Engineer: What surface of the target does the antibody cover?

Analyst: A mostly helical face, with an adjoining loop, of a cullin neddylation domain-containing protein from Tylenchina. It mixes hydrophobic, polar and charged side chains. All structures and outcomes here are computed, so a change in binding is a prediction and not a measurement.

Engineer: The target sequence is: MDLLKLQTAIKSDGENKKEQQEIEQSLEEDRKVVIQAAIVRVMKMRKKLQHNTLITEVVEQVTIRFQPRINLIKKCIDLLMEKEYIKRDEEEKNAYELFLRFSLLLGDVLLGQ

The starting antibody Fv is: VH: EVKLVESEGGLVQPGSSMKFSCTASGFNFELSQMAWVRQVPGKGLEWVANIGIFPNDTDYLDSLKSRFIISRDNAKNILYLQMSSLKSEDTATYYCARRSILKGLPYWGQGTTLTVSS VL: DIVMTQSQKFMSTSVGDRVSVTCKASQNIENYLAWYQQKPGQSPKALIYSASTRHSGVPDRFTGSGSGTDFTLTINNVQSEDLAYFCQQYYSGGTTFGGGTKLEIK

Folding the sequences together gives this model.
């Protein structure tokens, strides 16, 4: 009986699954970076923008690289609010504003503009 | 190839309503921004309305906001312009266009003419 | 509202000439400026976006330049047809067009 071959096969299968998971996580992180950069670019240009309009314009910028999931864009908006790059408008609750102190960030560098 | 084809135009009387449609093909319509632009004979171009990927993501020329409604049917790939309380000054050729934040209005339909005359 | 001004409504020129069509914005629009060509009885055709980038299939005899408030469309080797050219801003607060410039070919 070749128990060593069985153990080797199990290790190889586990290493392939781990490697595939690492690739998928890296791809998702790359997509999040691209989406966050696009959000910042749109907000720099528009300064104040309704939620649905922001998503619409981000989709256009991102689609040249990959077809974005709308829910991923929403998550990236929440991440940027948590990081205090953008905030909800005080008067118009369904709109966003850019924090002035972060106007020079990721978008210009990551999109190469 | 990107194609935008507006419905036939018409002659209507002041106070009437009219609805134009624009059939889109050759691109992902439901993920694209769209616009209407009009042109009075012998004059310049005037933006009418934009619509984003959501039905309520609309914007209008202020003077038209109360009378014109832009809408879309993503299942049929059709853009609409509903016009009510028409006036002689609405006489123009109306163009369906694909809108791009990066490139302006890269693709235009052939245009359709509305004449509002008593 | 951002007002786009094309100060020359008509320009006389000849086949083969070099012509410059100007467009001025009432405020800084960075490079969010497009140019369109319109032949009689036809819809507008996109020529230039981002002030200086040609759309695919547009001949290199069309050159866009400028940024901020002052923009120019340069047309080399003018051809024999009666054409109009429009600028458009798409910066923010909606979109507006210049009044247009028509070339009169002699």
């Amino acid at each position: 009986m070749d128990l060593l071959k069985l153990q080797t096969a199990i290790k190889s299968d586990g290493e392939n699954k781990k490697e595939q998971q690492e690739i998928e996580q890296s791809l998702e992180e790359d997509r999040k970076v691209v989406i966050q950069a696009a959000i910042v670019r749109v907000m720099k240009m528009r300064k104040k923008l309704q939620h649905n309009t922001l998503i619409t314009e981000v989709v256009e910028q991102v689609t040249i690289r990959f077809q974005p999931r709308i829910n991923l864009i929403k998550k990236c908006i929440d991440l940027l609010m948590e990081k205090e790059y953008i905030k909800r408008d005080e008067e118009e609750k369904n709109a966003y504003e850019l924090f002035l102190r972060f106007s020079l960030l990721l978008g210009d560098v990551l999109l190469g503009q | 190839e990107v194609k935008l084809v507006e419905s036939e135009g018409g002659l209507v009387q002041p106070g009437s309503s009219m609805k134009f449609s624009c059939t889109a093909s050759g691109f992902n319509f439901e993920l694209s921004q769209m616009a209407w632009v009009r042109q009075v004979p012998g004059k310049g171009l005037e933006w009418v309305a934009n619509i984003g990927i959501f039905p309520n993501d609309t914007d209008y020329l202020d003077s038209l906001k109360s009378r014109f409604i832009i809408s879309r049917d993503n299942a049929k790939n059709i853009l609409y312009l509903q016009m009510s309380s028409l006036k002689s000054e609405d006489t123009a050729t109306y163009y369906c266009a694909r809108r791009s934040i990066l490139k302006g209005l890269p693709y235009w339909g052939q245009g359709t003419t509305l004449t509002v005359s008593s | 509202d951002i007002v786009m001004t094309q100060s020359q409504k008509f320009m006389s020129t000849s086949v083969g000439d070099r012509v410059s069509v100007t467009c001025k914005a009432s405020q800084n629009i960075e490079n969010y400026l497009a140019w369109y060509q319109q032949k009689p009885g036809q819809s507008p055709k996109a020529l230039i976006y981002s002030a200086s980038t040609r759309h695919s299939g547009v001949p290199d005899r069309f050159t866009g330049s400028g940024s901020g408030t002052d923009f120019t469309l340069t047309i080399n080797n003018v051809q024999s047809e009666d054409l109009a050219y429009f600028c458009q801003q798409y910066y923010s607060g909606g979109t507006t067009f210049g009044g247009g410039t028509k070339l009169e070919i002699k």

Numbering runs sequentially along each chain. How do they meet?

Analyst: Heavy CDR-H1 reaches target Val59, Glu60 and Gln67. CDR-H2 lies along target Asn52 to Val59, and CDR-H3 meets target Glu57 and Glu60. The light chain touches target Met45 and Arg46. This is our first working design.

Engineer: What does heavy S100R do in CDR-H3?

Analyst: It underperforms in silico. Heavy Ser100 hydrogen-bonds to target Glu60, whereas the arginine variant cannot be placed reliably on the target. Opposite charges look attractive, but arginine may be too long for a spot that a small hydroxyl already serves.

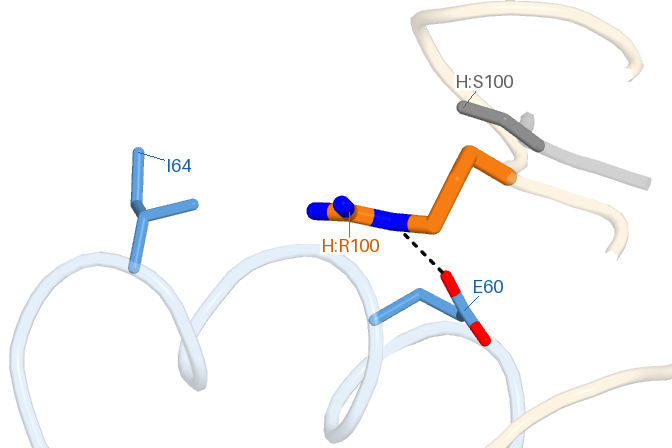
Heavy S100R near target Glu60 and Ile64, with the old side chain gray, the new one orange and target residues blue. Dashes in these pictures mark polar contacts in a single prediction; the discussion ignores those that don't recur across predictions.

Engineer: And heavy N28T+I53L+F54L+N56D, across CDR-H1 and CDR-H2?

Analyst: That is expected to reduce affinity. In the working design, heavy Asn28 grazes target Gln67, heavy Ile53 rests on target Thr56 and Val59, heavy Phe54 covers target Asn52 and Ile55, and heavy Asn56 hydrogen-bonds to target Asn52. The variant's placement is uncertain, and no single change can be blamed.

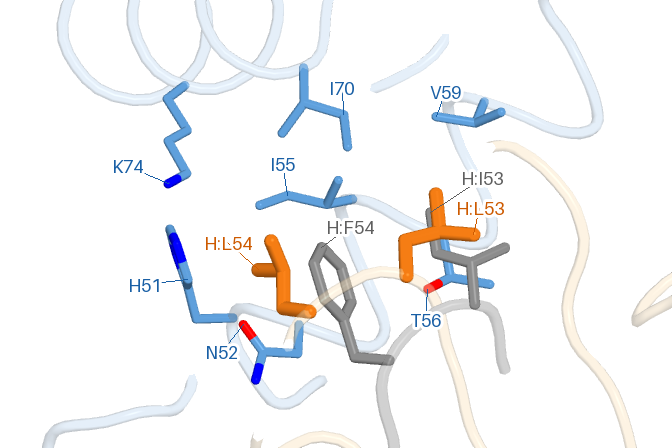
Heavy F54L and I53L with target Asn52, Ile55, Thr56 and Val59.

Engineer: How does heavy F54W fare alone?

Analyst: It is predicted to be harmful. Phenylalanine lies against target Asn52 and Ile55, while tryptophan yields no dependable arrangement. The larger double ring perhaps cannot fit against this stretch of helix.

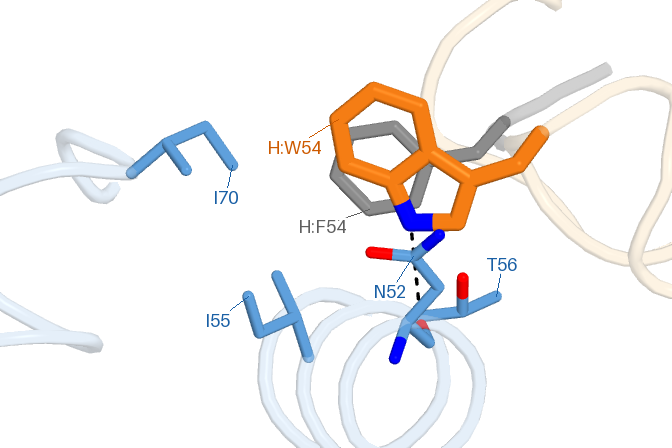
Heavy F54W with target Asn52, Ile55, Thr56 and Ile70.

Engineer: What about heavy G52R, also in CDR-H2?

Analyst: The prediction is that it destabilizes the complex. Heavy Gly52 only brushes target Thr56, and the arginine's contacts are unresolved. Glycine takes little room and permits unusual backbone angles, so a long side chain could crowd the helix or distort the loop.

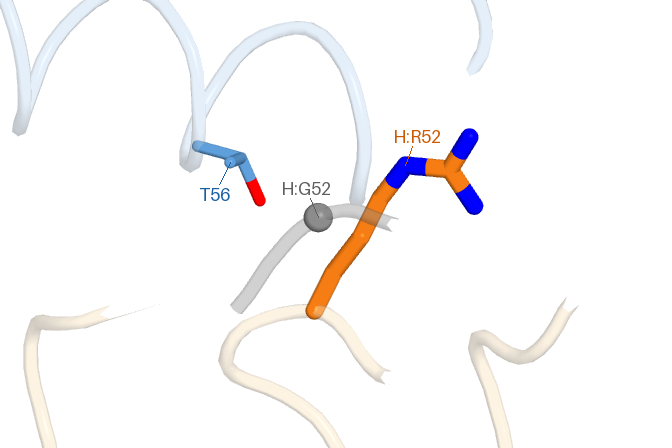
Heavy G52R beside target Thr56.

Engineer: Does heavy R99S in CDR-H3 make a difference?

Analyst: Yes, it underperforms in silico. Heavy Arg99 sits close to target Arg46, so serine should relieve a repulsion, yet the variant has no well-defined position on the target. The contacts don't explain this, though the arginine might support its own loop.

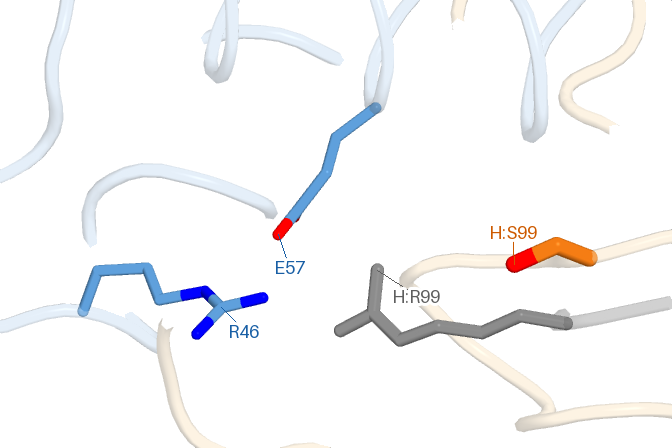
Heavy R99S with target Arg46 and Glu57.

Engineer: What happens with heavy L102Y, further along that loop?

Analyst: It is expected to enhance affinity and becomes the working design. Leucine offers only a backbone hydrogen bond to target Glu60. Tyrosine keeps that, lies against target Glu57, Glu60 and Gln61, and hydrogen-bonds to Glu57 and Gln61. A ring tipped with a hydroxyl seems well suited to these long polar side chains, meeting both their carbon stems and their ends.

Elsewhere, heavy Asn28 gains a hydrogen bond to target Gln67. CDR-H2 gives some ground: heavy Ile53 loses its backbone bond to target Thr56, and heavy Asp57 loses its packing on target Asn52 and its bond to Thr53.

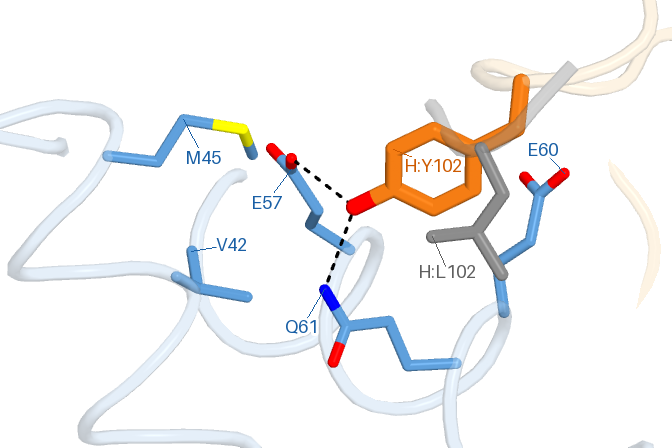
Heavy L102Y with target Glu57, Glu60 and Gln61.

Engineer: With that in place, how does heavy F54I compare?

Analyst: It is predicted to be harmless but no improvement, so phenylalanine stays. Isoleucine covers the same target Asn52 and Ile55, and light Tyr32 picks up a hydrogen bond to target Arg46. Given the tryptophan result, moderate hydrophobic bulk appears to matter more here than an aromatic ring.

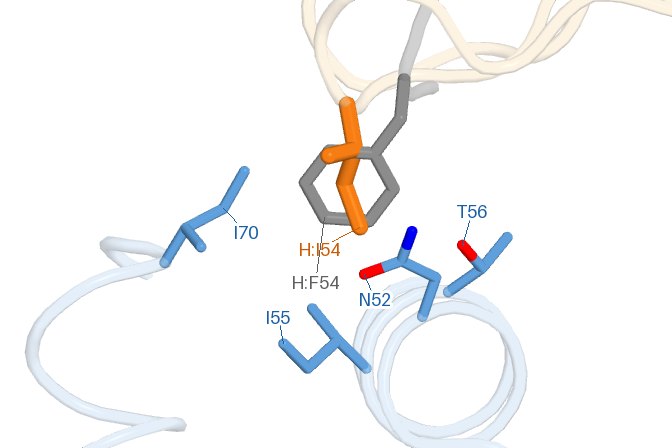
Heavy F54I with target Asn52, Ile55, Thr56 and Ile70.

Engineer: What comes of heavy F54Y+D57S+I101M+Y102V?

Analyst: It underperforms by a wide margin in silico, with no trustworthy fit. Heavy Asp57 has only slight contact to lose, but heavy Phe54 covers target Asn52 and Ile55, and heavy Ile101 lies on target Thr56, Glu57 and Glu60. Valine also cannot reproduce the side-chain hydrogen bonds of heavy Tyr102. That is a plausible cost, though the changes cannot be separated.

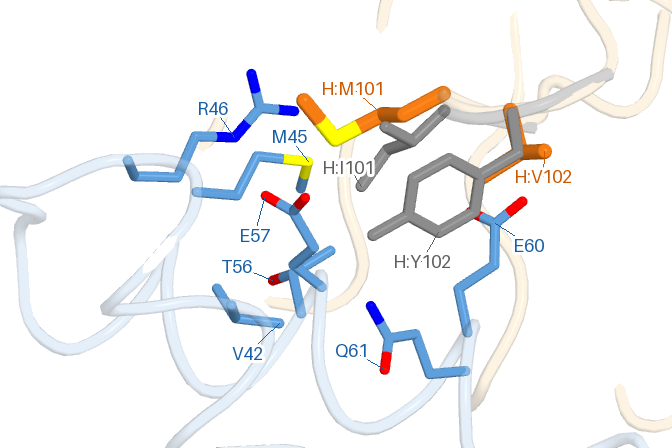
Heavy I101M and Y102V, laid onto the earlier design's pose, with target Thr56, Glu57, Glu60 and Gln61.

Engineer: And heavy N28T+Y102R+L105F with light G94K?

Analyst: A large drop in affinity is expected. The variant replaces heavy Asn28, which bonds to target Gln67, and heavy Tyr102, which engages target Glu57, Glu60 and Gln61. Heavy Leu105 and light Gly94 have no persistent target contact. The new arrangement is unclear, and this variant alone cannot locate the damage.

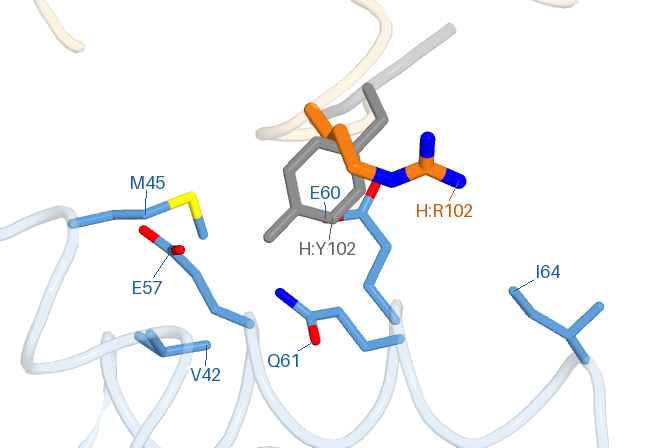
Heavy Y102R with target Glu57, Glu60 and Gln61.

Engineer: How about heavy Q33N+S100K+I101T with light Y32E?

Analyst: This is predicted to destabilize the complex strongly. Heavy Gln33, Ser100 and Ile101 all hydrogen-bond to target Glu60, the last through its backbone, while light Tyr32 skims target Met45 and Arg46. No convincing complex emerges for the variant. Shortening the glutamine, lengthening the serine and making the isoleucine polar may together disrupt the fit around that glutamate.

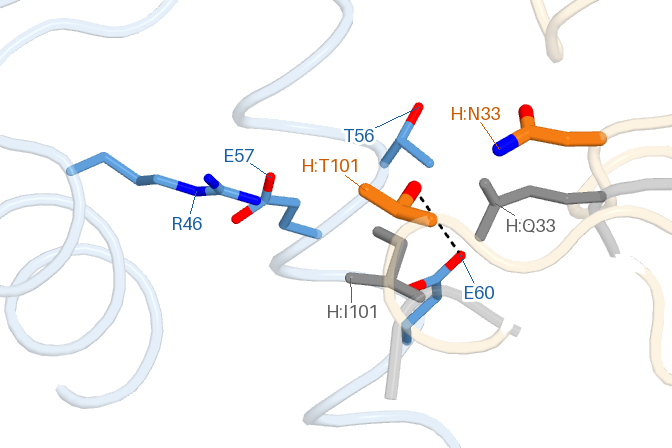
Heavy I101T and Q33N with target Arg46, Thr56, Glu57 and Glu60.

Engineer: What does heavy Y102R do by itself?

Analyst: It is predicted to be very harmful, enough to show that the earlier combination needs no other culprit. Tyrosine's contacts with target Glu57, Glu60 and Gln61 give way to an uncertain placement. As at heavy position 100, nearby glutamates do not guarantee a home for arginine. Shape probably counts for more than charge.

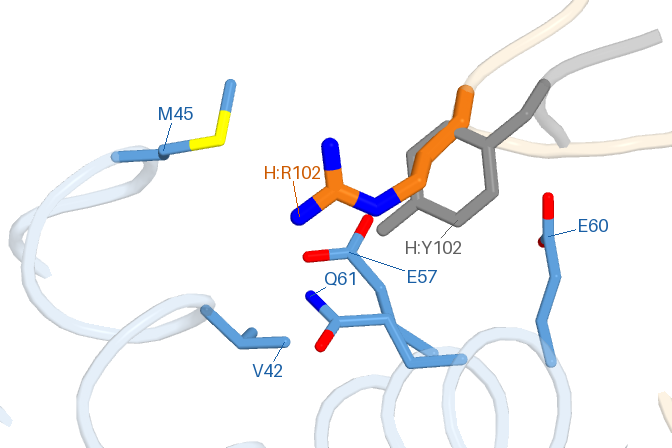
Heavy Y102R with target Met45, Glu57, Glu60 and Gln61.

Engineer: What about heavy S32N in CDR-H1?

Analyst: It outperforms the working design in silico and is carried forward. Neither serine nor asparagine touches the target consistently, so contacts don't account for the gain. An indirect effect on the neighbouring heavy Leu31 and Gln33 is conceivable.

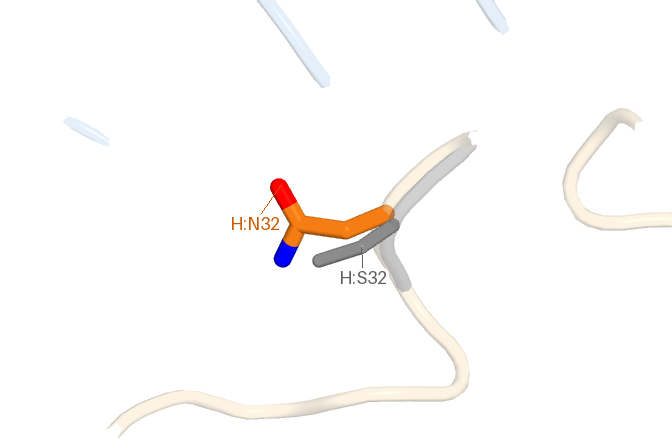
Heavy S32N, with no target residue close enough to be drawn.

Engineer: And heavy I53L+T58I with light N31S+Y91K?

Analyst: Together they are predicted to stabilize the complex, and all enter the working design. By this stage heavy Ile53 rests only on target Thr56, whereas leucine also reaches Val59, a natural hydrophobic partner. The other positions lack lasting target contacts before or after. Leucine offers a visible explanation, but it is not isolated, and it also appears in an earlier losing combination.

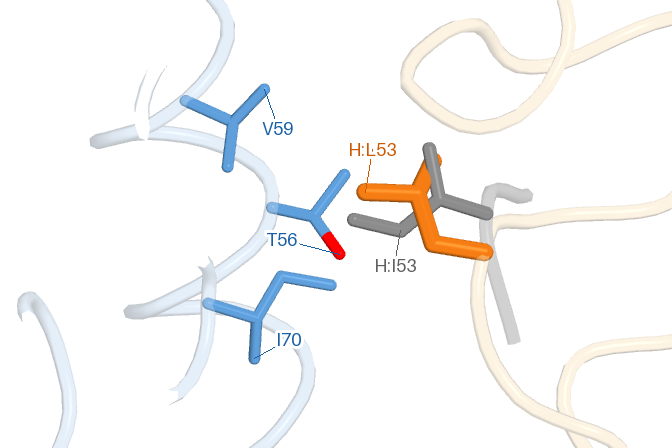
Heavy I53L with target Thr56, Val59 and Ile70.

Engineer: How does the same swap fare in CDR-H3, as heavy I101L?

Analyst: It is expected to reduce affinity sharply. Isoleucine lies against target Thr56 and Glu57. Leucine keeps Glu57 and the backbone bond to target Glu60 but loses Thr56, and heavy Tyr102 loses its own backbone bond to Glu60. Isoleucine branches closer to the backbone, which may both fill the space by the threonine and hold the loop in position.

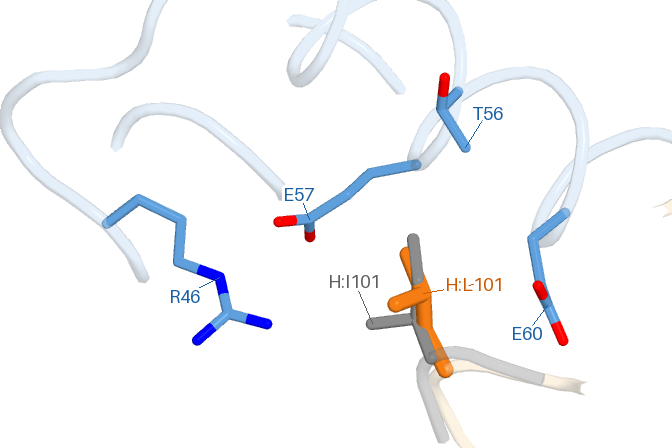
Heavy I101L with target Thr56, Glu57 and Glu60.

Engineer: What is the outcome for heavy N28L+L31T+F54Y+S100P?

Analyst: It underperforms badly in silico, and its contacts cannot be assigned. Leucine and proline lack the polar groups that bond heavy Asn28 to target Gln67 and heavy Ser100 to target Glu60. Threonine shrinks heavy Leu31, which covers target Val59, Gln67, Pro68 and Ile70. Tyrosine adds a hydroxyl where heavy Phe54 meets target Asn52, Ile55 and Ile70. Any of these could contribute.

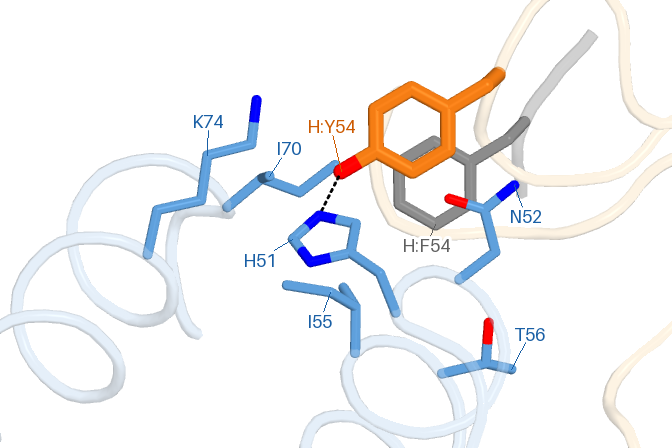
Heavy F54Y with target Asn52, Ile55, Thr56 and Ile70.

Engineer: And heavy L53I+I101N+Y102D with light Y32K?

Analyst: The set is predicted to be severely harmful, with no settled placement. It alters heavy Leu53 and Ile101, which flank target Thr56, and swaps heavy Tyr102 for an acid near target Glu57 and Glu60. Light Tyr32, now hydrogen-bonded to target Arg46, becomes a like charge. Repulsion and lost packing are both plausible, but their shares are unknown.

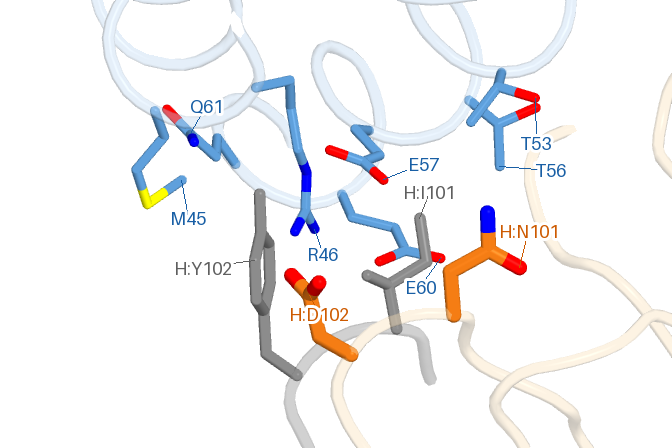
Heavy Y102D and I101N with target Thr56, Glu57, Glu60 and Gln61.

Engineer: Which design is best overall?

Analyst: The one carrying heavy S32N+I53L+T58I+L102Y and light N31S+Y91K. It far outperforms the start in silico, although its predicted interface is only moderately certain. Its sequence is: VH: EVKLVESEGGLVQPGSSMKFSCTASGFNFELNQMAWVRQVPGKGLEWVANIGLFPNDIDYLDSLKSRFIISRDNAKNILYLQMSSLKSEDTATYYCARRSIYKGLPYWGQGTTLTVSS VL: DIVMTQSQKFMSTSVGDRVSVTCKASQNIESYLAWYQQKPGQSPKALIYSASTRHSGVPDRFTGSGSGTDFTLTINNVQSEDLAYFCQQYKSGGTTFGGGTKLEIK

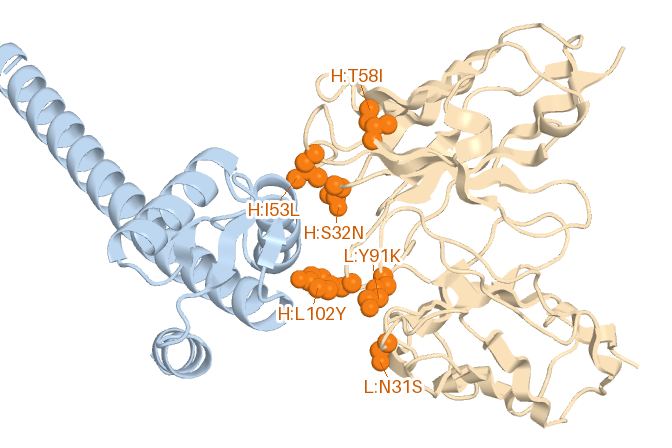
The whole final complex, with the target pale blue, the binder pale orange and side chains that differ from the start as orange spheres.

Engineer: So what does this target want from a binder?

Analyst: The predictions favor a close fit of CDR-H3 around target Glu57, Glu60 and Gln61. That means a small hydroxyl at heavy position 100, isoleucine at 101 and tyrosine at 102, with the backbones of the latter two bonding to Glu60.

Beside that, they favor moderately sized hydrophobic side chains over target Ile55, Thr56, Val59 and Ile70, supplied by heavy Leu31, Leu53 and Phe54. Isoleucine does about as well at 54 in the design where it is compared. Heavy Gln33 also rests on target Thr56, while heavy Asn28 and light Tyr32 offer hydrogen bonds to target Gln67 and Arg46, although none of these is changed alone.

The predictions argue against arginine at heavy 52, 100 or 102, tryptophan at 54, leucine at 101, and trading Arg99 for serine. Even on this acidic patch, they favor matching shape and well-placed hydrogen bonds over added positive charge.